Biochemist: The target is a Fic family protein from Bacteroidales, possibly a single domain of it: MKLILAIGVVEMSVKEMLTALELKERKSFISLYLNPAINEGYVSMLYSDSPRHPHQKYLLTIKGLAVYNEFKEMEK

The starting design is an 84-residue minibinder: SREERILEEMESLLNEIIAAGMFKKSARAARRLYRVVKTYARMLAKETSRSNRKILKSAIRQAGEQGKQAFKDFKVAKALGKPN

Folding the sequences together gives this model.
């Protein structure tokens, strides 16, 4: 939930997402938030054909953008 | 198309920030948004669902608006002589 709002319409690395969420534990963030969001179809890798890309970034899918828009409308 | 114009505008704005030099923070912000617009525009070119096309267009437009704001911030910093 908070991850979608943190990403929005930009691309982020894991480090950038950790900073935005004020989290420090990389492994737990990946297992508890990032991987579930990817598996459920809200977030995707920028370099999807290279999962271990050294400069990997993440962005919202169409499904993630739909949820992001709903949250933005609630704040109006 | 409007989305193609947004992509072209963002590329031009990014190049202007880079050419100015010494504004790495502004260039980084603009590059992040340009890549997102480029990615969503590529997806839009392949998308046939009317609902999904609307979502992608909205995302491109939102990123474009953020890009314009980032460029405005760059212009202010440049006018004040404050590299970032």
């Amino acid at each position: 939930m908070k991850l979608i709002l943190a990403i929005g319409v930009v691309e982020m690395s894991v480090k950038e997402m950790l900073t935005a969420l004020e989290l420090k534990e990389r492994k737990s963030f990946i297992s508890l938030y990032l991987n579930p969001a990817i598996n459920e179809g809200y977030v995707s890798m920028l370099y999807s054909d290279s999962p271990r890309h050294p400069h990997q970034k993440y962005l919202l899918t169409i499904k993630g953008l739909a949820v992001y828009n709903e949250f933005k409308e609630m704040e109006k | 198309s409007r989305e193609e114009r947004i992509l072209e505008e963002m590329e031009s704005l990014l190049n202007e920030i880079i050419a100015a030099g010494m504004f790495k923070k502004s260039a980084r912000a603009a590059r992040r948004l340009y890549r997102v617009v480029k990615t969503y525009a590529r997806m839009l070119a392949k998308e046939t669902s009317r609902s999904n096309r609307k979502i992608l267009k909205s995302a491109i437009r939102q990123a474009g608006e953020q890009g314009k704001q980032a460029f405005k911030d760059f212009k202010v910093a440049k006018a004040l002589g404050k590299p970032n």

Where do they meet?

Structural biologist: The binder's second and third helices cover a hydrophobic patch formed by the target's Val9, Val10, Leu59, Ile62 and Leu65, with Glu11, Asn69 and Lys72 around its rim. Every structure and verdict here comes from a prediction of the interface, and none has been checked by experiment.

Biochemist: The first design combines Leu56Phe and Ala59Gln in the binder's third helix, where the old residues rest on target Ile62 and Leu65, respectively. What happens?

Structural biologist: By the model, it is far less likely to bind than the start. No reliable complex emerges. Either larger side chain could crowd the patch, but their effects can't be separated.

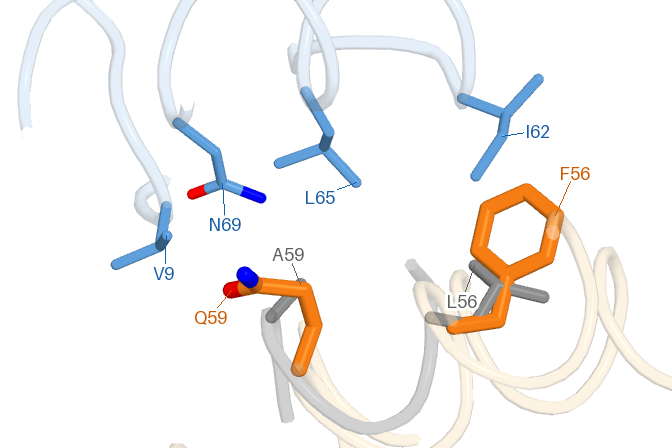
Leu56Phe and Ala59Gln, with old side chains gray, new ones orange, and target Val9, Ile62, Leu65 and Asn69 blue. Only one of the repeated predictions is pictured each time, with dashes for its possible hydrogen bonds; some don't hold up in repeat predictions, and the text doesn't count them.

Biochemist: What about Val36Gly, in the second helix? That valine lies against target Val9, Val10 and Glu11.

Structural biologist: The model finds this more likely to bind, so it becomes the working design, the base for further edits. Glycine only grazes target Val9 and Glu11. Binder Tyr40 now reaches Val9, Arg32 meets Glu16, and Thr39 hydrogen-bonds to Glu11, although Arg32 loses its bond to Glu11's backbone and Gln62 leaves Val9. Removing bulk probably lets the helix settle against the target's loop.

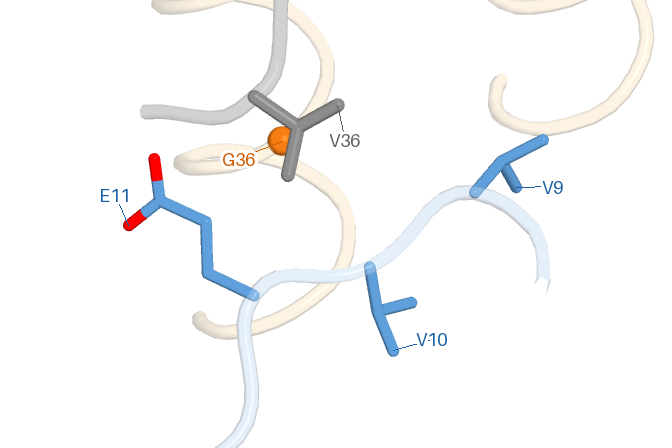
Val36Gly beside target Val9, Val10 and Glu11.

Biochemist: And Leu56Lys, replacing the leucine that leans on target Ile62?

Structural biologist: Predicted binding is much less likely than for the working design. The binder finds no convincing placement, perhaps because burying a charge against isoleucine is costly.

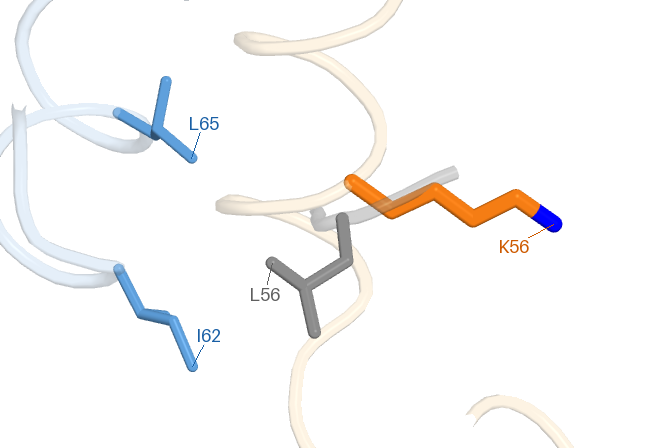
Leu56Lys laid onto the earlier design's pose, near target Ile62 and Leu65.

Biochemist: Gly36Lys changes the glycine that skims target Val9 and Glu11. How does it fare?

Structural biologist: It is far less likely to bind, by the model. There is no dependable structure to inspect, but a long side chain probably lacks room here.

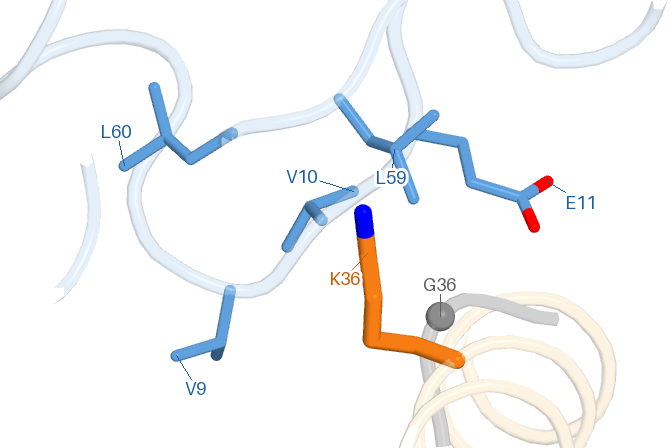
Gly36Lys with target Val9, Val10, Glu11, Leu59 and Leu60.

Biochemist: Next door, binder Arg35 forms a salt bridge with target Glu11. What does Arg35Gly do?

Structural biologist: It makes binding more likely in the model and joins Val36Gly in the working design. The salt bridge goes, as does binder Thr39's bond to Glu11. However, binder Arg32 gains a backbone-to-backbone hydrogen bond with Glu11, and Gln62 returns to target Val9. Close backbone approach may matter more than an exposed charge pair.

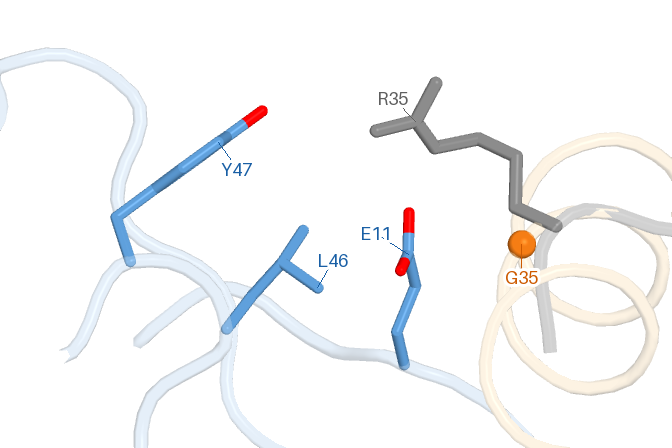
Arg35Gly near target Glu11, Leu46 and Tyr47.

Biochemist: Take Ala63Asn with Gln66Asn, in the third helix. The alanine sits on target Val9, while the glutamine brushes Val9 and Tyr68.

Structural biologist: The model rates the pair much less likely to bind. Binder Asn63 keeps the Val9 contact and adds a hydrogen bond to its backbone, Ala59 also reaches Val9, and Asn66 loses Tyr68. Stripping water from a polar amide might outweigh those gains, but the contacts offer no clear explanation.

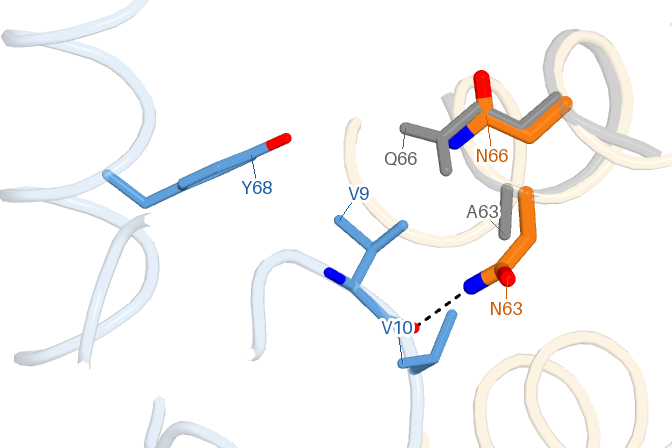
Ala63Asn and Gln66Asn with target Val9, Val10 and Tyr68.

Biochemist: How about Ile18Lys, in the first helix, where the isoleucine has no consistent target contact?

Structural biologist: That design is predicted to be about as likely to bind, and the edit isn't kept. Lysine finds no lasting partner either, as expected away from the interface.

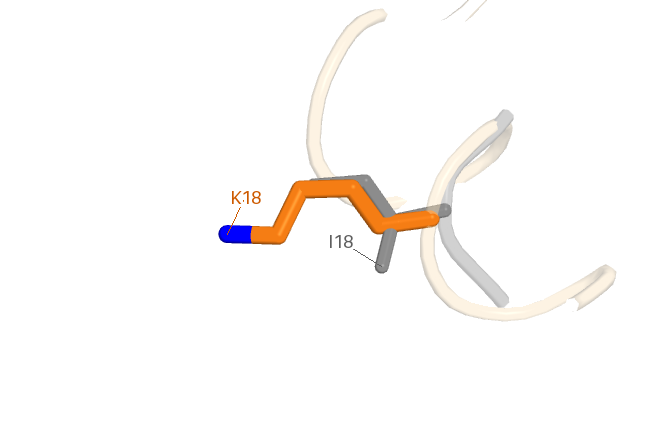
Ile18Lys, with no target residue close enough to draw.

Biochemist: Glu47Asp shortens a binder loop residue that just reaches target Ile62. What follows?

Structural biologist: A large fall in the modelled likelihood of binding. Aspartate makes no stable target contact, the binder shifts, and its Gln62 comes off target Val9. Losing so faint a touch on Ile62 hardly explains this.

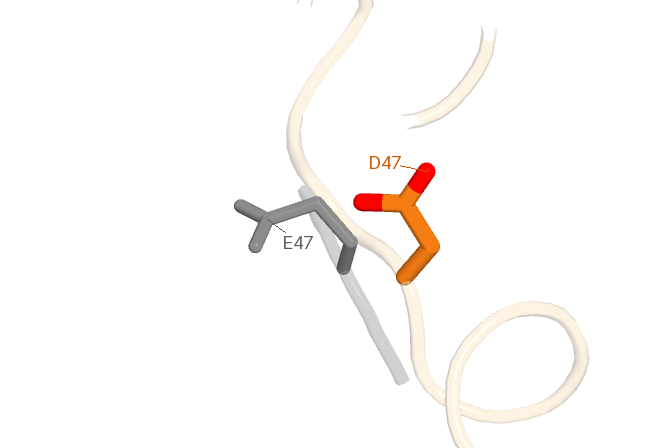
Glu47Asp, with the old binder laid onto the new pose and no target residue near enough to draw.

Biochemist: And Ala59Arg, where the alanine faces target Leu65?

Structural biologist: Far less likely to bind, by the model, with no trustworthy arrangement of the two chains. Alanine's methyl group seems to fill a space too tight for arginine.

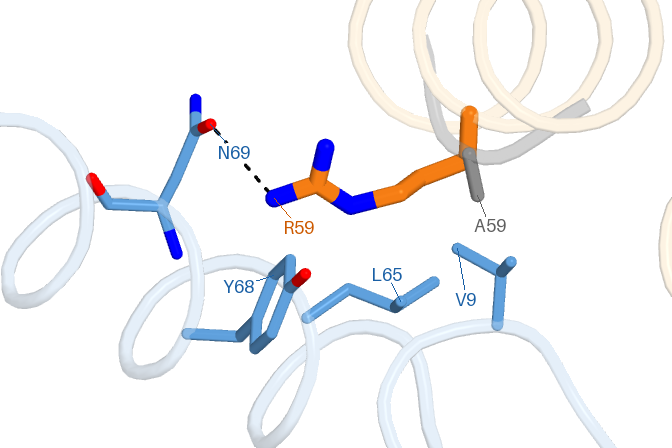
Ala59Arg among target Val9, Leu65, Tyr68 and Asn69.

Biochemist: Another design pairs Tyr40Phe with Gln66Val. The tyrosine, in the second helix, contacts target Val9, Leu59 and Leu65 and hydrogen-bonds to Leu60's backbone. The glutamine lightly touches Val9 and Tyr68.

Structural biologist: Together they make predicted binding much less likely. Phenylalanine keeps the packing but lacks the hydroxyl for that bond, and valine has no steady hold on the target. I suspect the hydroxyl, though this pair doesn't isolate it.

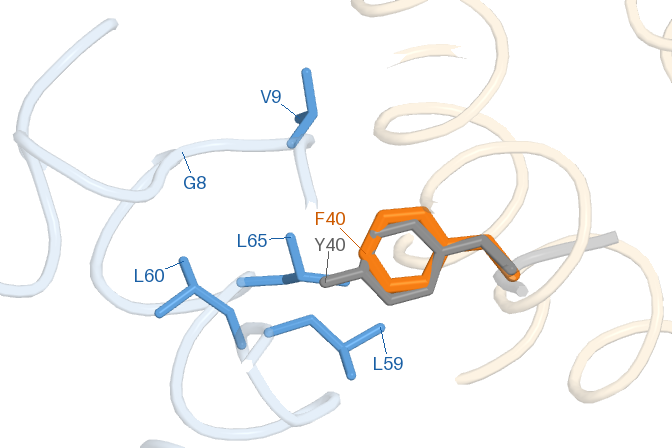
Tyr40Phe with target Gly8, Val9, Leu59, Leu60 and Leu65.

Biochemist: What of Gly36Val with Gln62Asp? The glycine now skims target Val9, Val10 and Glu11, and the glutamine, in the third helix, rests on Val9 and hydrogen-bonds to Asn69.

Structural biologist: This design comes out far less likely to bind in the model. Aspartate stays on Val9, hydrogen-bonds to target Tyr68 and forms a salt bridge with Lys72. Valine presses on target Val9, Val10 and Leu59, while binder Arg32 loses its backbone bond to Glu11 and Tyr40 loses Val9. The valine may wedge the helix away, though aspartate could share the blame.

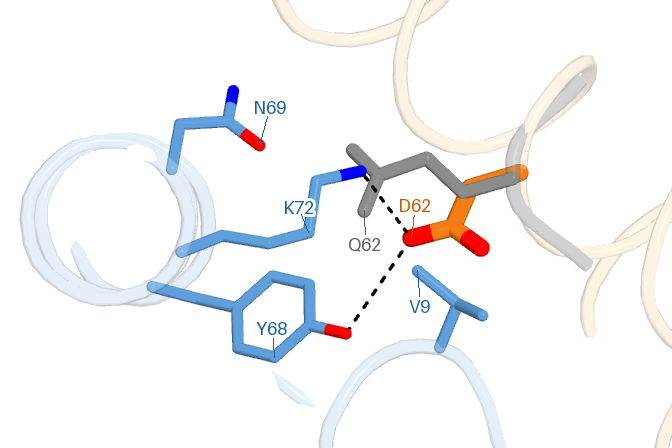
Gln62Asp beside target Val9, Tyr68, Asn69 and Lys72.

Biochemist: Back in the binder's loop, what does Glu47Tyr do at that glancing contact with target Ile62?

Structural biologist: The model judges binding much less likely and can't place the binder with confidence. The loop's shape may be sensitive to this residue, but the cause is unclear.

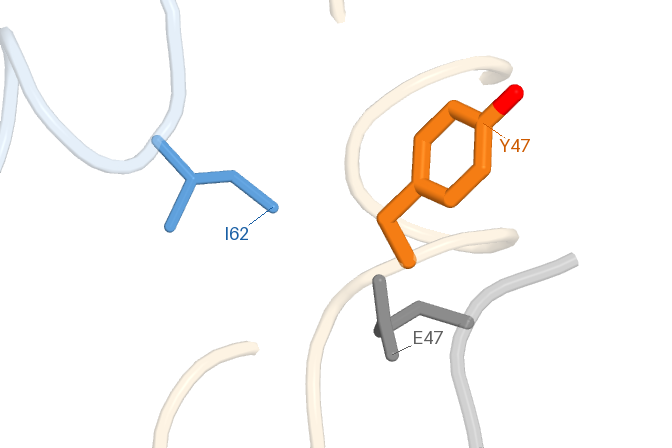
Glu47Tyr laid onto the earlier design's pose, beside target Ile62.

Biochemist: And Tyr40Phe alone, at the tyrosine that lies on the hydrophobic patch and bonds to target Leu60's backbone?

Structural biologist: It is far less likely to bind, by the model. The ring still meets target Val9, Leu59 and Leu65, but the hydrogen bond is gone. This isolates the hydroxyl, which probably satisfies a backbone group that binding shields from water.

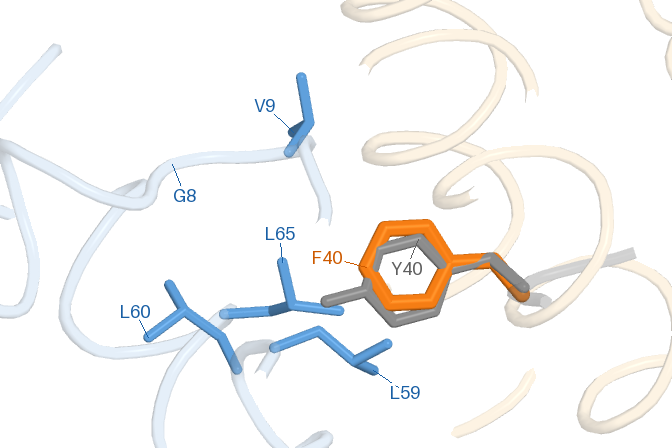
Tyr40Phe amid target Gly8, Val9, Leu59, Leu60 and Leu65.

Biochemist: Leu33Ala and Val37Ala come together in the second helix. The leucine lies on target Val10, and the valine has no regular target contact. What is the verdict?

Structural biologist: Binding is more likely, the model says, and both edits enter the working design. Binder Ala33 only brushes Val10, Ala37 just reaches target Val9, and Gln62 gains a hydrogen bond to target Lys72. A flatter helix face may seat better, but neither edit can be credited alone.

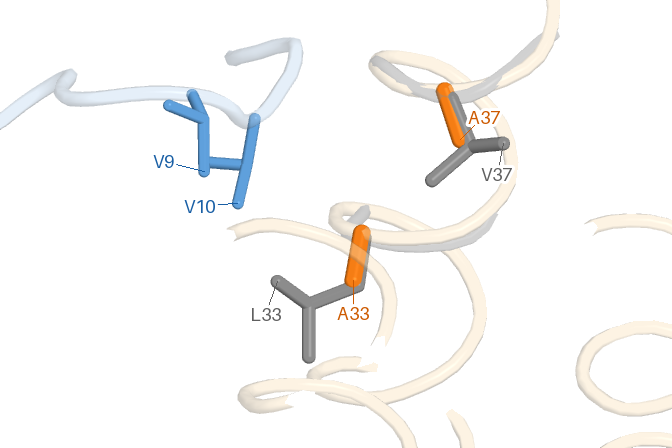
Leu33Ala and Val37Ala opposite target Val9 and Val10.

Biochemist: What happens with Ala59Trp, at the alanine against target Leu65?

Structural biologist: The predicted chance of binding drops sharply, and no credible complex forms. With glutamine and arginine also appearing in poor designs, size looks like the shared problem here.

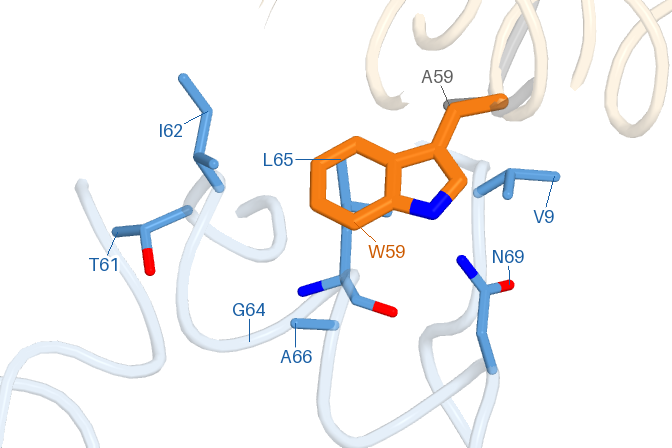
Ala59Trp laid onto the earlier design's pose, with target residues including Val9, Ile62, Leu65 and Asn69.

Biochemist: And Tyr40Val? The tyrosine still touches target Val9, Leu59 and Leu65 and bonds to Leu60.

Structural biologist: Much less likely to bind, according to the model. Valine makes no persistent target contact. Binder Met43 loses target Ile62 and Gln62 loses Lys72, although Thr39 regains its bond to Glu11. Valine is presumably too short to replace either ring or hydroxyl.

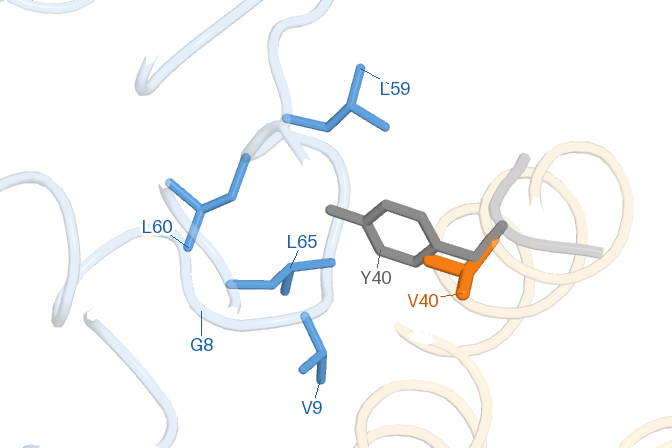
Tyr40Val facing target Gly8, Val9, Leu59, Leu60 and Leu65.

Biochemist: Consider Arg42Asn with Gln62Glu. The arginine, in the second helix, grazes target Leu46, and the glutamine contacts Val9 and hydrogen-bonds to Asn69 and Lys72.

Structural biologist: The modelled likelihood of binding is essentially unchanged, so the working design stands. Asparagine loses touch with the target. Glutamate lies against Val9, Tyr68 and Lys72, hydrogen-bonding to Tyr68 and forming a salt bridge with Lys72. One set of rim contacts may simply substitute for another, or the two edits may offset each other.

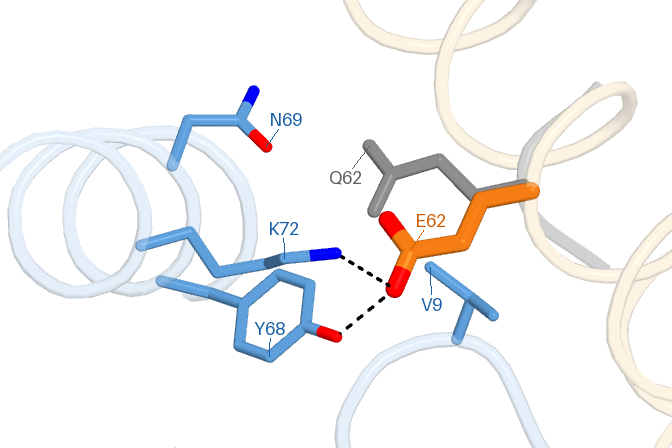
Gln62Glu with target Val9, Tyr68, Asn69 and Lys72.

Biochemist: What about Glu47Pro, at the loop glutamate that brushes target Ile62?

Structural biologist: It is about equally likely to bind, by the model, and isn't carried forward. Proline has no sustained target contact, so that touch seems dispensable. Loop geometry might explain why proline is tolerated when aspartate and tyrosine aren't, but the contacts don't settle it.

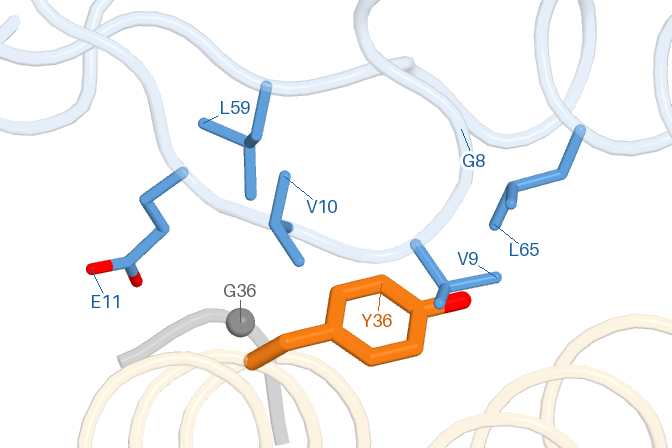
Gly36Tyr beside target Gly8, Val9, Val10, Glu11, Leu59 and Leu65.



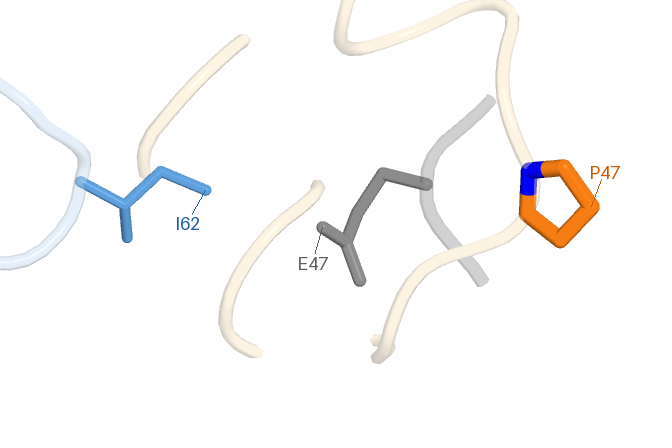
Glu47Pro near target Ile62.

Biochemist: And Gly36Tyr, which comes just before that proline edit, on the same working design? The glycine skims target Val9, Val10, Glu11 and Leu59.

Structural biologist: The model makes it far less likely to bind and yields no reliable placement. Like lysine, the ring probably can't fit between the binder's helix and the target's loop.

Biochemist: Which design is best overall?

Structural biologist: The one carrying Leu33Ala, Arg35Gly, Val36Gly and Val37Ala: SREERILEEMESLLNEIIAAGMFKKSARAARRAYGGAKTYARMLAKETSRSNRKILKSAIRQAGEQGKQAFKDFKVAKALGKPN

By the model, it is far more likely to bind than the start, and its interface is predicted with confidence.

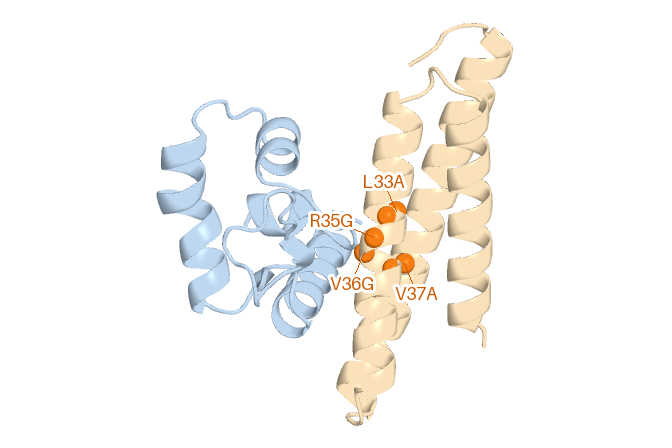
The final complex, with the target pale blue, the binder pale orange, and side chains that differ from the start as orange spheres.

Biochemist: So what does this target want from a binder?

Structural biologist: The predictions favor tyrosine at binder position 40, its ring on target Val9, Leu59 and Leu65 and its hydroxyl bonded to Leu60's backbone. Binder Met43, Asn52, Ile55 and Leu56 surround target Ile62, while alanines at 59 and 63 fit against Leu65 and Val9. At the rim, binder Arg32 bonds to Glu11's backbone and pairs with Glu16, and position 62 suits glutamine, or perhaps glutamate, reaching toward target Lys72.

They also favor small residues along the target's Val9 to Glu11 loop: glycine at binder positions 35 and 36, and alanines together at 33 and 37. They disfavor bulk at 36 or 59, lysine at 56, aspartate or tyrosine at 47, and loss of the hydroxyl at 40.